Designing an antibody Fv against a YqzH-like protein

The target is a YqzH-like protein from Bacillaceae, and the sequence used here may be a single domain of it. The site is mostly helical, with hydrophobic and aromatic side chains, several acidic residues and a loop near the C-terminus. Predicted structures of the complex, and computed assessments of their interfaces, underlie every contact and outcome here; nothing is measured.

Target sequence: MKNLQDAFYNWLSIKVVSNARPNDKAAQETLAYFDAVLKEDYHVEKILQIEEKEDLYYVHYMHQGEKKSMRFPKELVDFMLQAIEKEPHKYPIIE

Starting Fv: VH: QVQLQQSGPELVKPGASVKISCKASGYTFTSYYISWVKQRPGEGPEWIGRIDPGNGSTSSTGKFKDKATLTADKSSNTAYIHLSSLTSEDSAVYFCARLAPGQPLDYWGQGTTLTVSS VL: DIQMTQSPASLSASVGEAVTITCRLSENFLNIIAWYQQKQGKSPQLLVYRIFRRAEGVPSRFSGSGSGTQFSLKINSLQPEDFGTYYCQHGPLALLTFGGGTKLEIK

Co-folded model of the target and the binder:
């Protein structure tokens, strides 16, 4: 695993899905899974902000008592939401 | 101790229906989903779907949407799978398994063998 | 759709050997990976979840690893009770998919 970067990529991908589907319990549970991965496995203390600039997402977070950031191409992160939107019958909203 | 106890084996004819039970004990029934898994001989497990026993909400794969109906009875701590319009392709072992939100299947029932024979 | 390929399909090994079983996703997607052991005639049992965390009571000779698209289960110093079939599982968005399995046999 690319460790923390891969964990943030997964977290951000599902965060985008959960934001687009606020009533989807399956998306909420999947997001909670990666919240736990970031906190428990990688000791991320807090997610401060997600910032969008140009074709990138920036995730600002607290780690080891310091403010840090990572950036990801929107095309990669948004792939999951786009896949769900192409085949919504395979991914029903579960309330 | 967490236990999932399933009903006994079933031998049925094509076109019939069957209801398999999964009685939970040793934990708060409404705090965990129950999933159902199909496994034909010599094959890997195949996930059917899940039920939230607290509110009755279900989710299943498209393959099983018209084949399986999942229910739960909070008063008896029992989940059920109802399989309809049975064919030989439905012959398998059916497992129930406990699923915490966002977690894997941590406790499994012993399985119920269904044989559909003409 | 995300495809999941488990390898090898079967494996022969002796008690005391180490083995590695691999599960690969067709895309770098949500990395929700668990591993199960199934003895003949029994239900699957959870071994590893969240890629590398051992379930309660699972011996330390079992270890999970992986990132991106490839995940592995390693069994160090095989014991007689370790022979059986192993399955990986991918489970994003409450949609659980199992790998095709690896049958581990005594050489």
């Amino acid at each position: 695993m690319k460790n923390l970067q891969d964990a943030f990529y997964n977290w951000l991908s599902i965060k985008v899905v959960s934001n687009a589907r606020p009533n989807d319990k399956a998306a909420q549970e999947t997001l909670a899974y990666f919240d736990a991965v970031l906190k428990e496995d990688y000791h991320v203390e807090k997610i401060l902000q997600i910032e969008e600039k140009e074709d990138l997402y920036y995730v600002h977070y607290m780690h080891q008592g310091e403010k840090k950031s990572m950036r990801f191409p929107k095309e990669l992160v948004d792939f999951m939401l786009q896949a769900i939107e192409k085949e919504p019958h395979k991914y029903p909203i579960i309330e | 101790q967490v236990q999932l106890q399933q009903s006994g084996p079933e031998l049925v004819k094509p076109g019939a229906s069957v209801k398999i039970s999964c009685k939970a004990s040793g934990y708060t029934f409404t705090s965990y989903y129950i999933s159902w898994v199909k496994q034909r001989p010599g094959e890997g497990p195949e996930w059917i779907g899940r039920i939230d026993p607290g509110n009755g909400s279900t989710s299943s794969t498209g393959k099983f949407k018209d084949k399986a109906t999942l229910t739960a009875d909070k008063s008896s701590n029992t989940a059920y799978i109802h399989l309809s319009s049975l064919t030989s392709e439905d012959s398998a072992v059916y497992f129930c398994a406990r699923l915490a939100p966002g977690q894997p299947l941590d406790y499994w029932g012993q399985g119920t063998t269904l044989t559909v024979s003409s | 759709d995300i495809q999941m390929t488990q390898s090898p399909a079967s494996l022969s090994a002796s008690v005391g050997e180490a083995v590695t079983i691999t599960c690969r996703l067709s895309e770098n997607f949500l990395n929700i990976i668990a591993w199960y052991q199934q003895k003949q005639g029994k239900s699957p049992q959870l071994l590893v979840y969240r890629i590398f965390r051992r379930a309660e009571g699972v011996p330390s000779r079992f270890s999970g690893s992986g990132s991106g698209t490839q995940f592995s289960l390693k069994i160090n110093s095989l014991q007689p009770e370790d022979f059986g079939t192993y399955y990986c599982q991918h489970g994003p968005l409450a949609l659980l998919t199992f790998g095709g399995g690896t049958k581990l046999e005594i050489k």

Numbering runs sequentially along each chain and follows no antibody scheme. Binder residues are marked VH or VL, and all others belong to the target.

At the start, VL L30 lies against target I14, F34 and M80, and VL I32 against Y33 and F34. Salt bridges join VL R50 to target E40 and D41, and VH R50 to target E29. Each trial modifies the best design so far, the incumbent, and is compared with it.

Q: Trial 1 makes VH Q103->K in CDR-H3, where the glutamine has no consistent contact with the target. What does a positive charge do here?

A: Computed binding goes down sharply. The Fv can no longer be placed on the target with confidence, so there are no contacts to explain the loss. The starting design remains the incumbent.

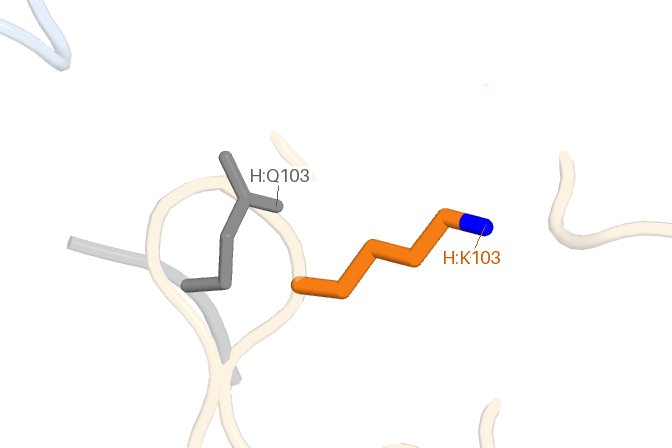
VH Q103->K, with the old side chain gray and the new one orange; target residues, blue in close-ups, are too distant to appear here. Here and below, any dashes link polar atoms that lie close in one sampled model; the text counts only contacts that most of the models share.

Q: Trial 2 makes VL N31->D/L96->M. In CDR-L1, VL N31 rests against target N10 and hydrogen-bonds to it through its own backbone, while VL L96 in CDR-L3 has no regular target partner. How does the pair fare?

A: It is predicted to be severely damaging and is dropped. No reliable binding geometry emerges, and the blame cannot be assigned to either substitution alone.

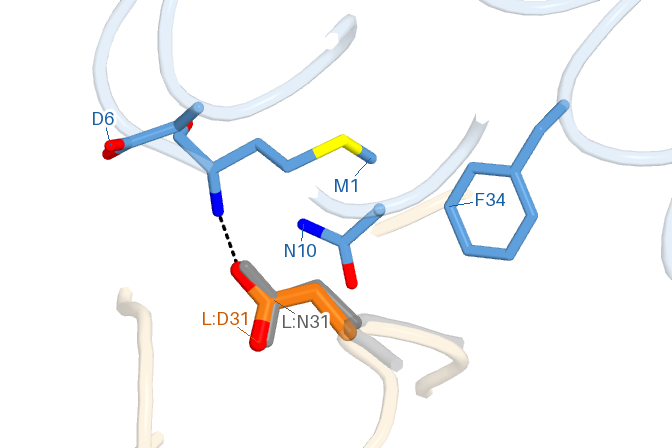
VL N31->D with target M1, D6, N10 and F34.

Q: Trial 3 makes VL F29->M in CDR-L1, where the phenylalanine lies against target M80. Can one hydrophobic side chain stand in for another?

A: The modelled interface deteriorates greatly, leaving the position of the Fv uncertain. A flexible methionine may be a poor replacement for a broad, rigid ring on this surface. The incumbent keeps VL F29.

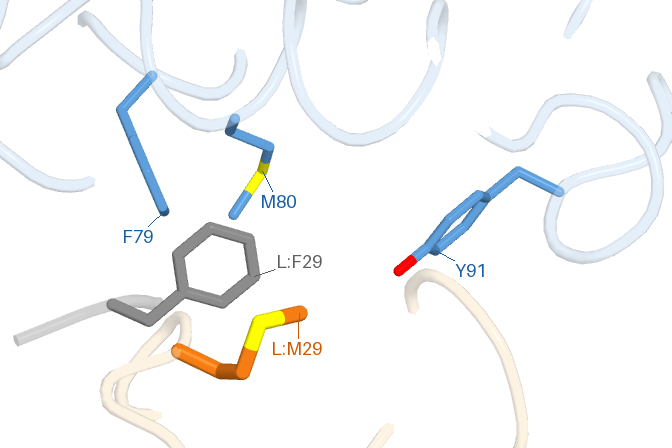
VL F29->M with target F79, M80 and Y91.

Q: Trial 4 makes VH G102->H/VL N31->D. The CDR-H3 glycine only grazes target E29 and Y33, and the asparagine has its packing and backbone hydrogen bond with N10. What happens?

A: Computed binding goes up, and this design becomes the incumbent. VH H102 reaches target A32, while VL D31 keeps the N10 contacts and adds a hydrogen bond to the backbone of M1. Elsewhere, VL F29 gains I84 and Y91 and VL S67 meets K2. VH P101 leaves E29, and VL D1 is no longer near the like-charged E87.

A carboxylate plausibly suits the target's amino terminus, and histidine offers surface that glycine lacks. Yet the same aspartate is part of the damaging pair in trial 2, so its company seems to matter, and neither substitution earns sole credit.

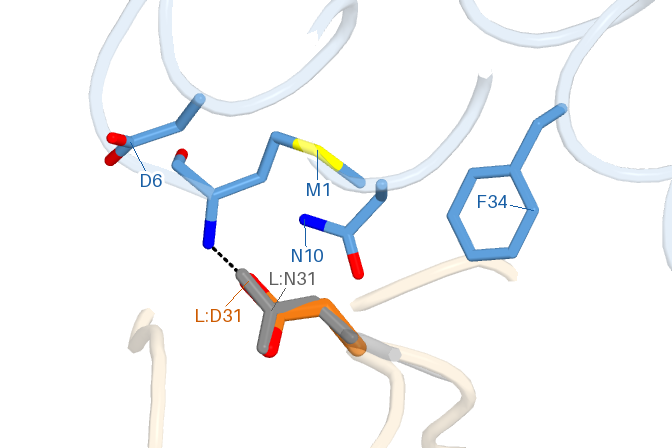
VL N31->D beside target M1, D6, N10 and F34.

Q: Trial 5 makes VL R50->H in CDR-L2. The arginine runs along target Y33, A36, V37 and E40 and forms salt bridges with E40 and D41. How does histidine compare?

A: The substitution is predicted to be very damaging, and the incumbent stands. Histidine still touches Y33 and V37 and hydrogen-bonds to Y33 and D41, but the salt bridges are gone. A short, mostly neutral ring probably cannot serve this acidic patch as a long cation does.

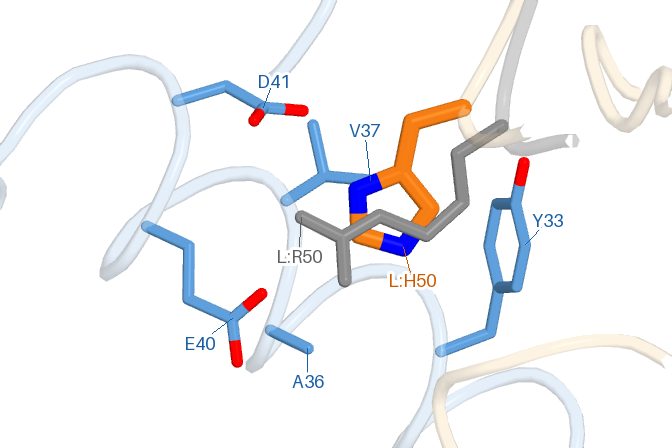
VL R50->H with target Y33, A36, V37, E40 and D41.

Q: Trial 6 makes VL F29->L/I32->Y in CDR-L1. VL F29 now contacts target M80, I84 and Y91, and VL I32 sits against Y33 and F34. What comes of removing one ring and adding another?

A: Computed binding goes down steeply, and neither substitution is kept. The prediction settles on no dependable arrangement of the complex. Leucine may cover too little surface, or tyrosine may crowd the target's aromatics, but the trial cannot separate these ideas.

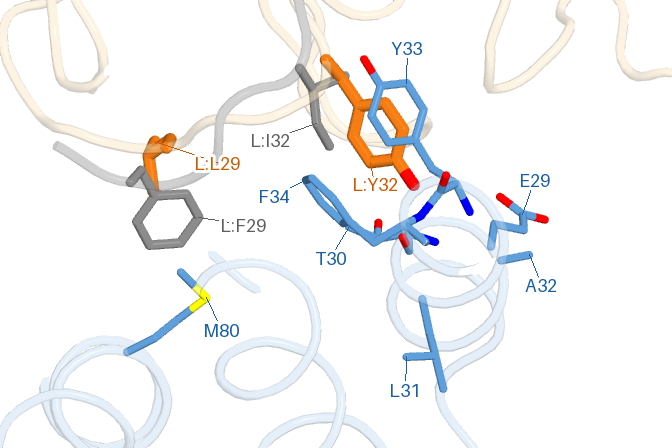
VL F29->L/I32->Y, laid onto the earlier design's pose, with target residues including T30, Y33, F34 and M80.

Q: Trial 7 makes VL A94->G in CDR-L3, where the alanine just brushes target A26 and I94. Does its methyl group matter?

A: Removing it is predicted to be advantageous, and the glycine is carried forward. It makes only glancing contact with A26 and T30. Farther off, VH S57 gains a hydrogen bond to the backbone of E95 and VH P101 returns to E29, while VL L95 loses Y91. The local contacts explain little; perhaps a freer backbone lets the Fv settle differently.

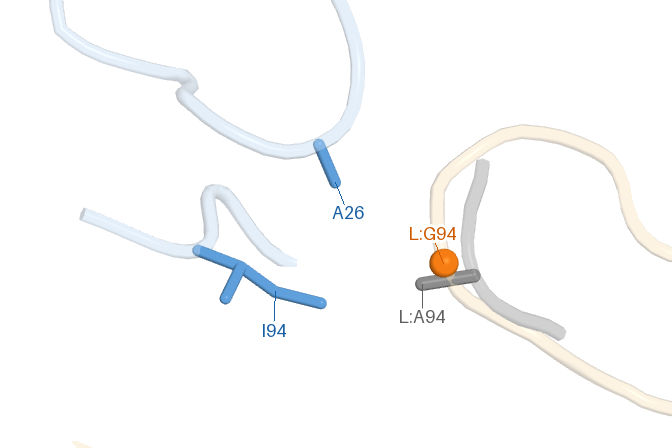
VL A94->G with target A26 and I94.

Q: Trial 8 makes VH P101->E/Q103->K in CDR-H3. The proline leans on target E29, and the glutamine still has no lasting contact. What is the effect of these opposite charges?

A: The modelled interface deteriorates badly, so the incumbent is unchanged. VH E101 lies against E29, and VH K103 finds no target partner. The VH S57 hydrogen bond disappears, as do the contacts of VL F29 with I84 and VL L30 with I14. Repulsion between the glutamates, or loss of proline's rigidity, could be responsible, though the lysine may contribute.

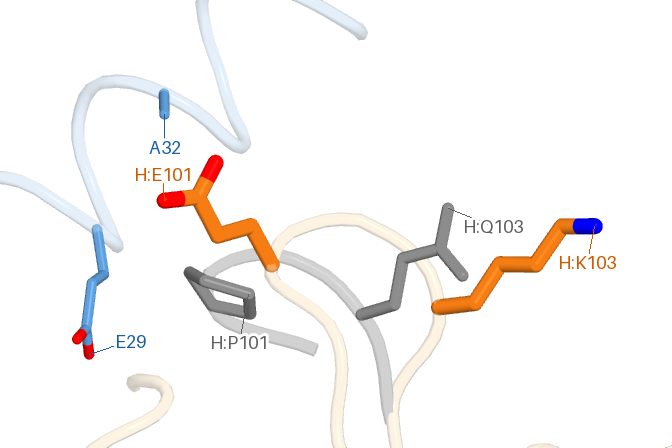
VH P101->E/Q103->K with target E29 and A32.

Q: Trial 9 makes VH Q103->K/VL P92->L. The glutamine does not steadily engage the target, and the CDR-L3 proline only skims T30. Which way does this go?

A: The modelled interface improves, and both substitutions enter the incumbent. VL L92 packs against target Y91, VL F29 trades I84 for F79 and A83, and VL L93 gains M80. The hydrogen bonds from VL L93 to T30 and from VH S57 to E95 are lost.

Fuller hydrophobic packing is a likely reason, since VH K103 still has no stable contact, but the leucine is not tested alone. Notice that a lysine that is damaging in trial 1 can be accommodated in a different background.

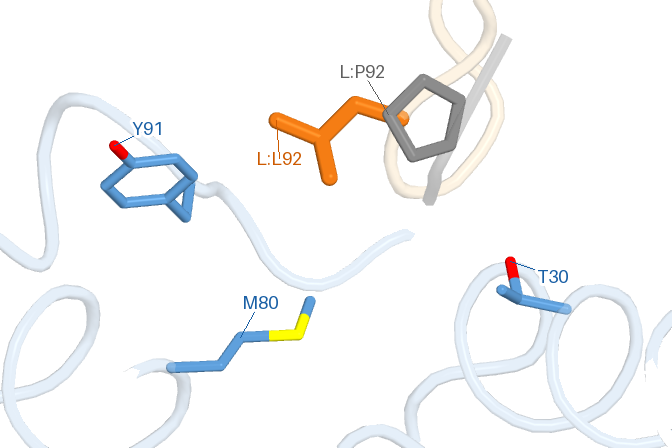
VL P92->L with target T30, M80 and Y91.

Q: Trial 10 makes VH H102->I/VL R50->H. VH H102 now rests on target Y33, while VL R50 contacts Y33, A36 and V37 and pairs with E40 and D41. What follows?

A: Computed binding goes down by a wide margin, and the pair is discarded. VH I102 keeps the Y33 contact. VL H50 touches Y33 and V37 and hydrogen-bonds to Y33, but forms no salt bridge. The resemblance to trial 5 points to the missing arginine, leaving the isoleucine's own effect unknown.

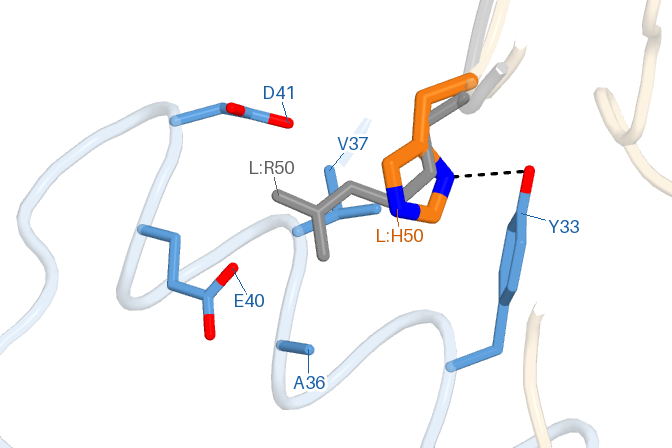
VL R50->H beside target Y33, A36, V37, E40 and D41.

Q: Trial 11 makes VL R50->K, exchanging the arginine that spans target Y33, A36, V37, E40 and D41 for another cation. Are the two interchangeable?

A: Lysine is predicted to be highly damaging, so arginine stays. VL K50 touches only Y33, with no salt bridge, and VH P101 loses E29. Charge alone appears insufficient: arginine's longer reach and broad guanidinium group probably let it engage the neighbouring carboxylates together.

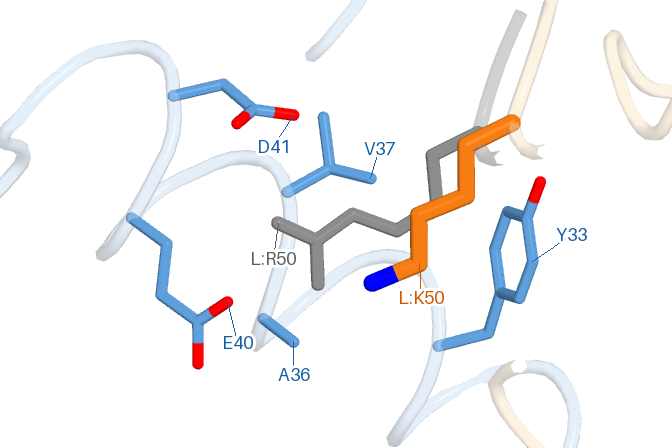
VL R50->K with target Y33, A36, V37, E40 and D41.

Q: Trial 12 makes VH R50->D/VL D31->Y. This arginine, in CDR-H2, forms a salt bridge with target E29, and VL D31 packs against and hydrogen-bonds to M1 and N10. How does the complex respond?

A: The modelled interface deteriorates severely, and the incumbent holds. VH D50 has no persistent contact, and VH P101 and VH H102 lose their packing. VL Y31 touches M1, D6 and N10 and keeps the backbone bond to N10, but not the hydrogen bond to M1. Reversing the charge facing E29 is a plausible cause, although either substitution could be costly.

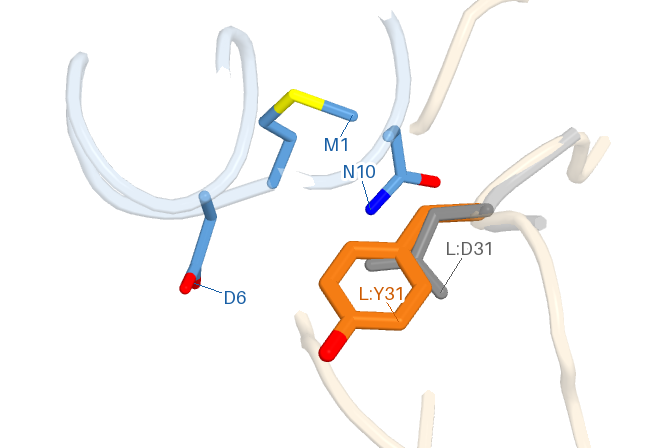
VL D31->Y with target M1, D6 and N10.

Q: Trial 13 makes VL F52->G in CDR-L2, where the ring lies against target D41. What does removing the whole side chain do?

A: It is predicted to be tolerated, with computed binding about level, and the incumbent is retained. Glycine gives up the D41 contact, and no other contact changes. An aromatic ring against a carboxylate presumably contributes little.

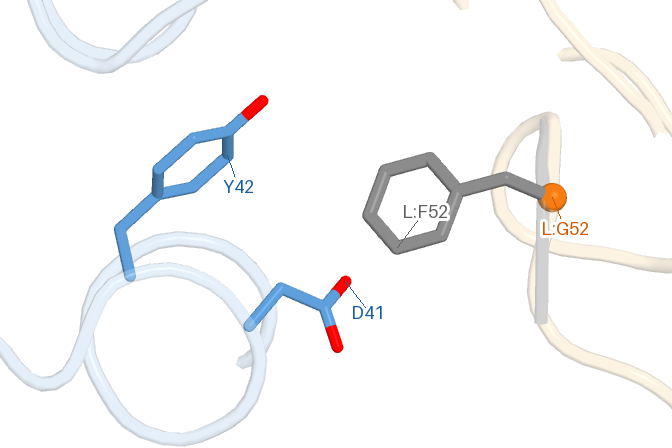
VL F52->G with target D41 and Y42.

Q: Trial 14 makes VL R50->T/L92->A. The arginine lies along target Y33, A36 and V37 and bridges to E40 and D41, and the leucine contacts Y91. How do smaller side chains fare?

A: Computed binding goes down, and neither is adopted. VL T50 touches and hydrogen-bonds to Y33 alone. VL A92 loses Y91 and merely grazes T30, and the packing that VL F29 and VL L93 gain in trial 9 is undone. VL R53 picks up a salt bridge to E40, which may be why the fall is milder than with other replacements of VL R50.

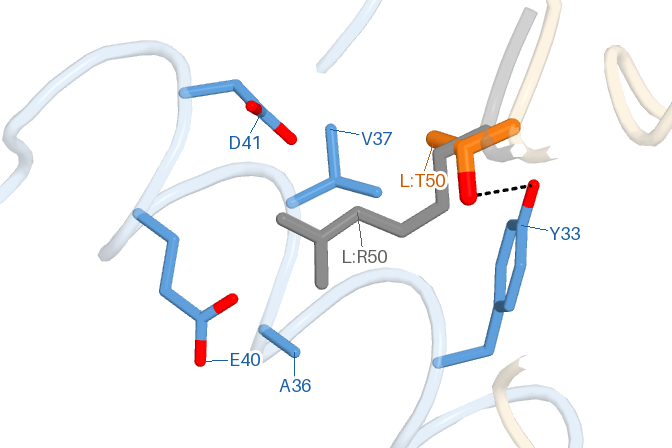
VL R50->T with target Y33, A36, V37, E40 and D41.

Q: Trial 15 makes VL D31->S. The aspartate packs against target M1 and N10 and has hydrogen bonds with each. What changes with a small, neutral, polar residue?

A: The substitution is predicted to be damaging, and aspartate stays. Serine retains only the backbone bond to N10. Framework residues VL G66 and VL S67 also lose M1, and VL F29 loses M80; new polar contacts to K90 and A36 do not compensate. This suggests that aspartate helps hold the target's amino terminus against VL.

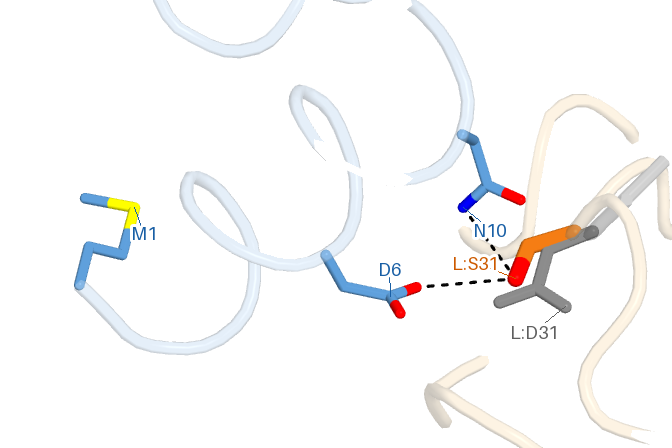
VL D31->S with target M1, D6 and N10.

The best design overall is the incumbent from trial 9, carrying VH G102->H/Q103->K and VL N31->D/P92->L/A94->G. Its computed binding is far better than that of the starting Fv, and its interface is predicted with confidence.

Final Fv: VH: QVQLQQSGPELVKPGASVKISCKASGYTFTSYYISWVKQRPGEGPEWIGRIDPGNGSTSSTGKFKDKATLTADKSSNTAYIHLSSLTSEDSAVYFCARLAPHKPLDYWGQGTTLTVSS VL: DIQMTQSPASLSASVGEAVTITCRLSENFLDIIAWYQQKQGKSPQLLVYRIFRRAEGVPSRFSGSGSGTQFSLKINSLQPEDFGTYYCQHGLLGLLTFGGGTKLEIK

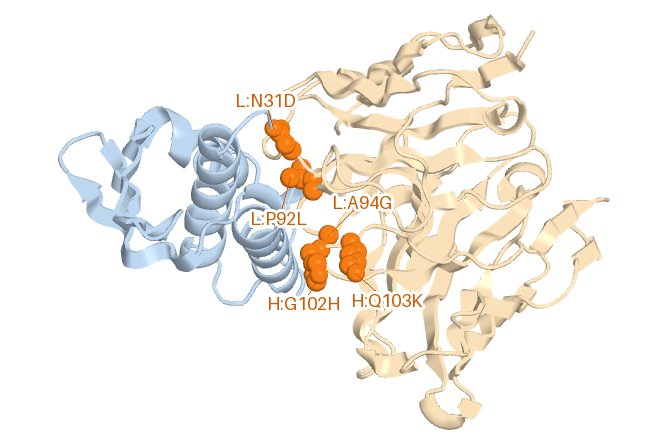
The whole final complex, with the target pale blue, the binder pale orange and side chains that differ from the start as orange spheres.

What does this target want from a binder? At its acidic residues, the predictions favor arginine. The clearest case is VL R50, facing target E40 and D41 with VL R53 alongside. VH R50 pairs with target E29, which VH Y33 and VH P101 also touch. At the target's amino terminus, the predictions favor aspartate at VL 31.

On the hydrophobic surface around target F79, M80 and Y91, they favor phenylalanine at VL 29 and leucine at VL 92, with glycine nearby at VL 94. VL L30, VL I32 and VL L93 supply further nonpolar packing, and VH H102 rests on target Y33, though none of these is tested alone. The ring of VL F52 appears dispensable.

The predictions argue against replacing VL R50, even with lysine, against trading the VL F29 ring for a nonaromatic chain, and against serine at VL 31. Less firmly, because the evidence comes from paired substitutions, they disfavor acidic side chains at VH 50 or VH 101, where they would face target E29.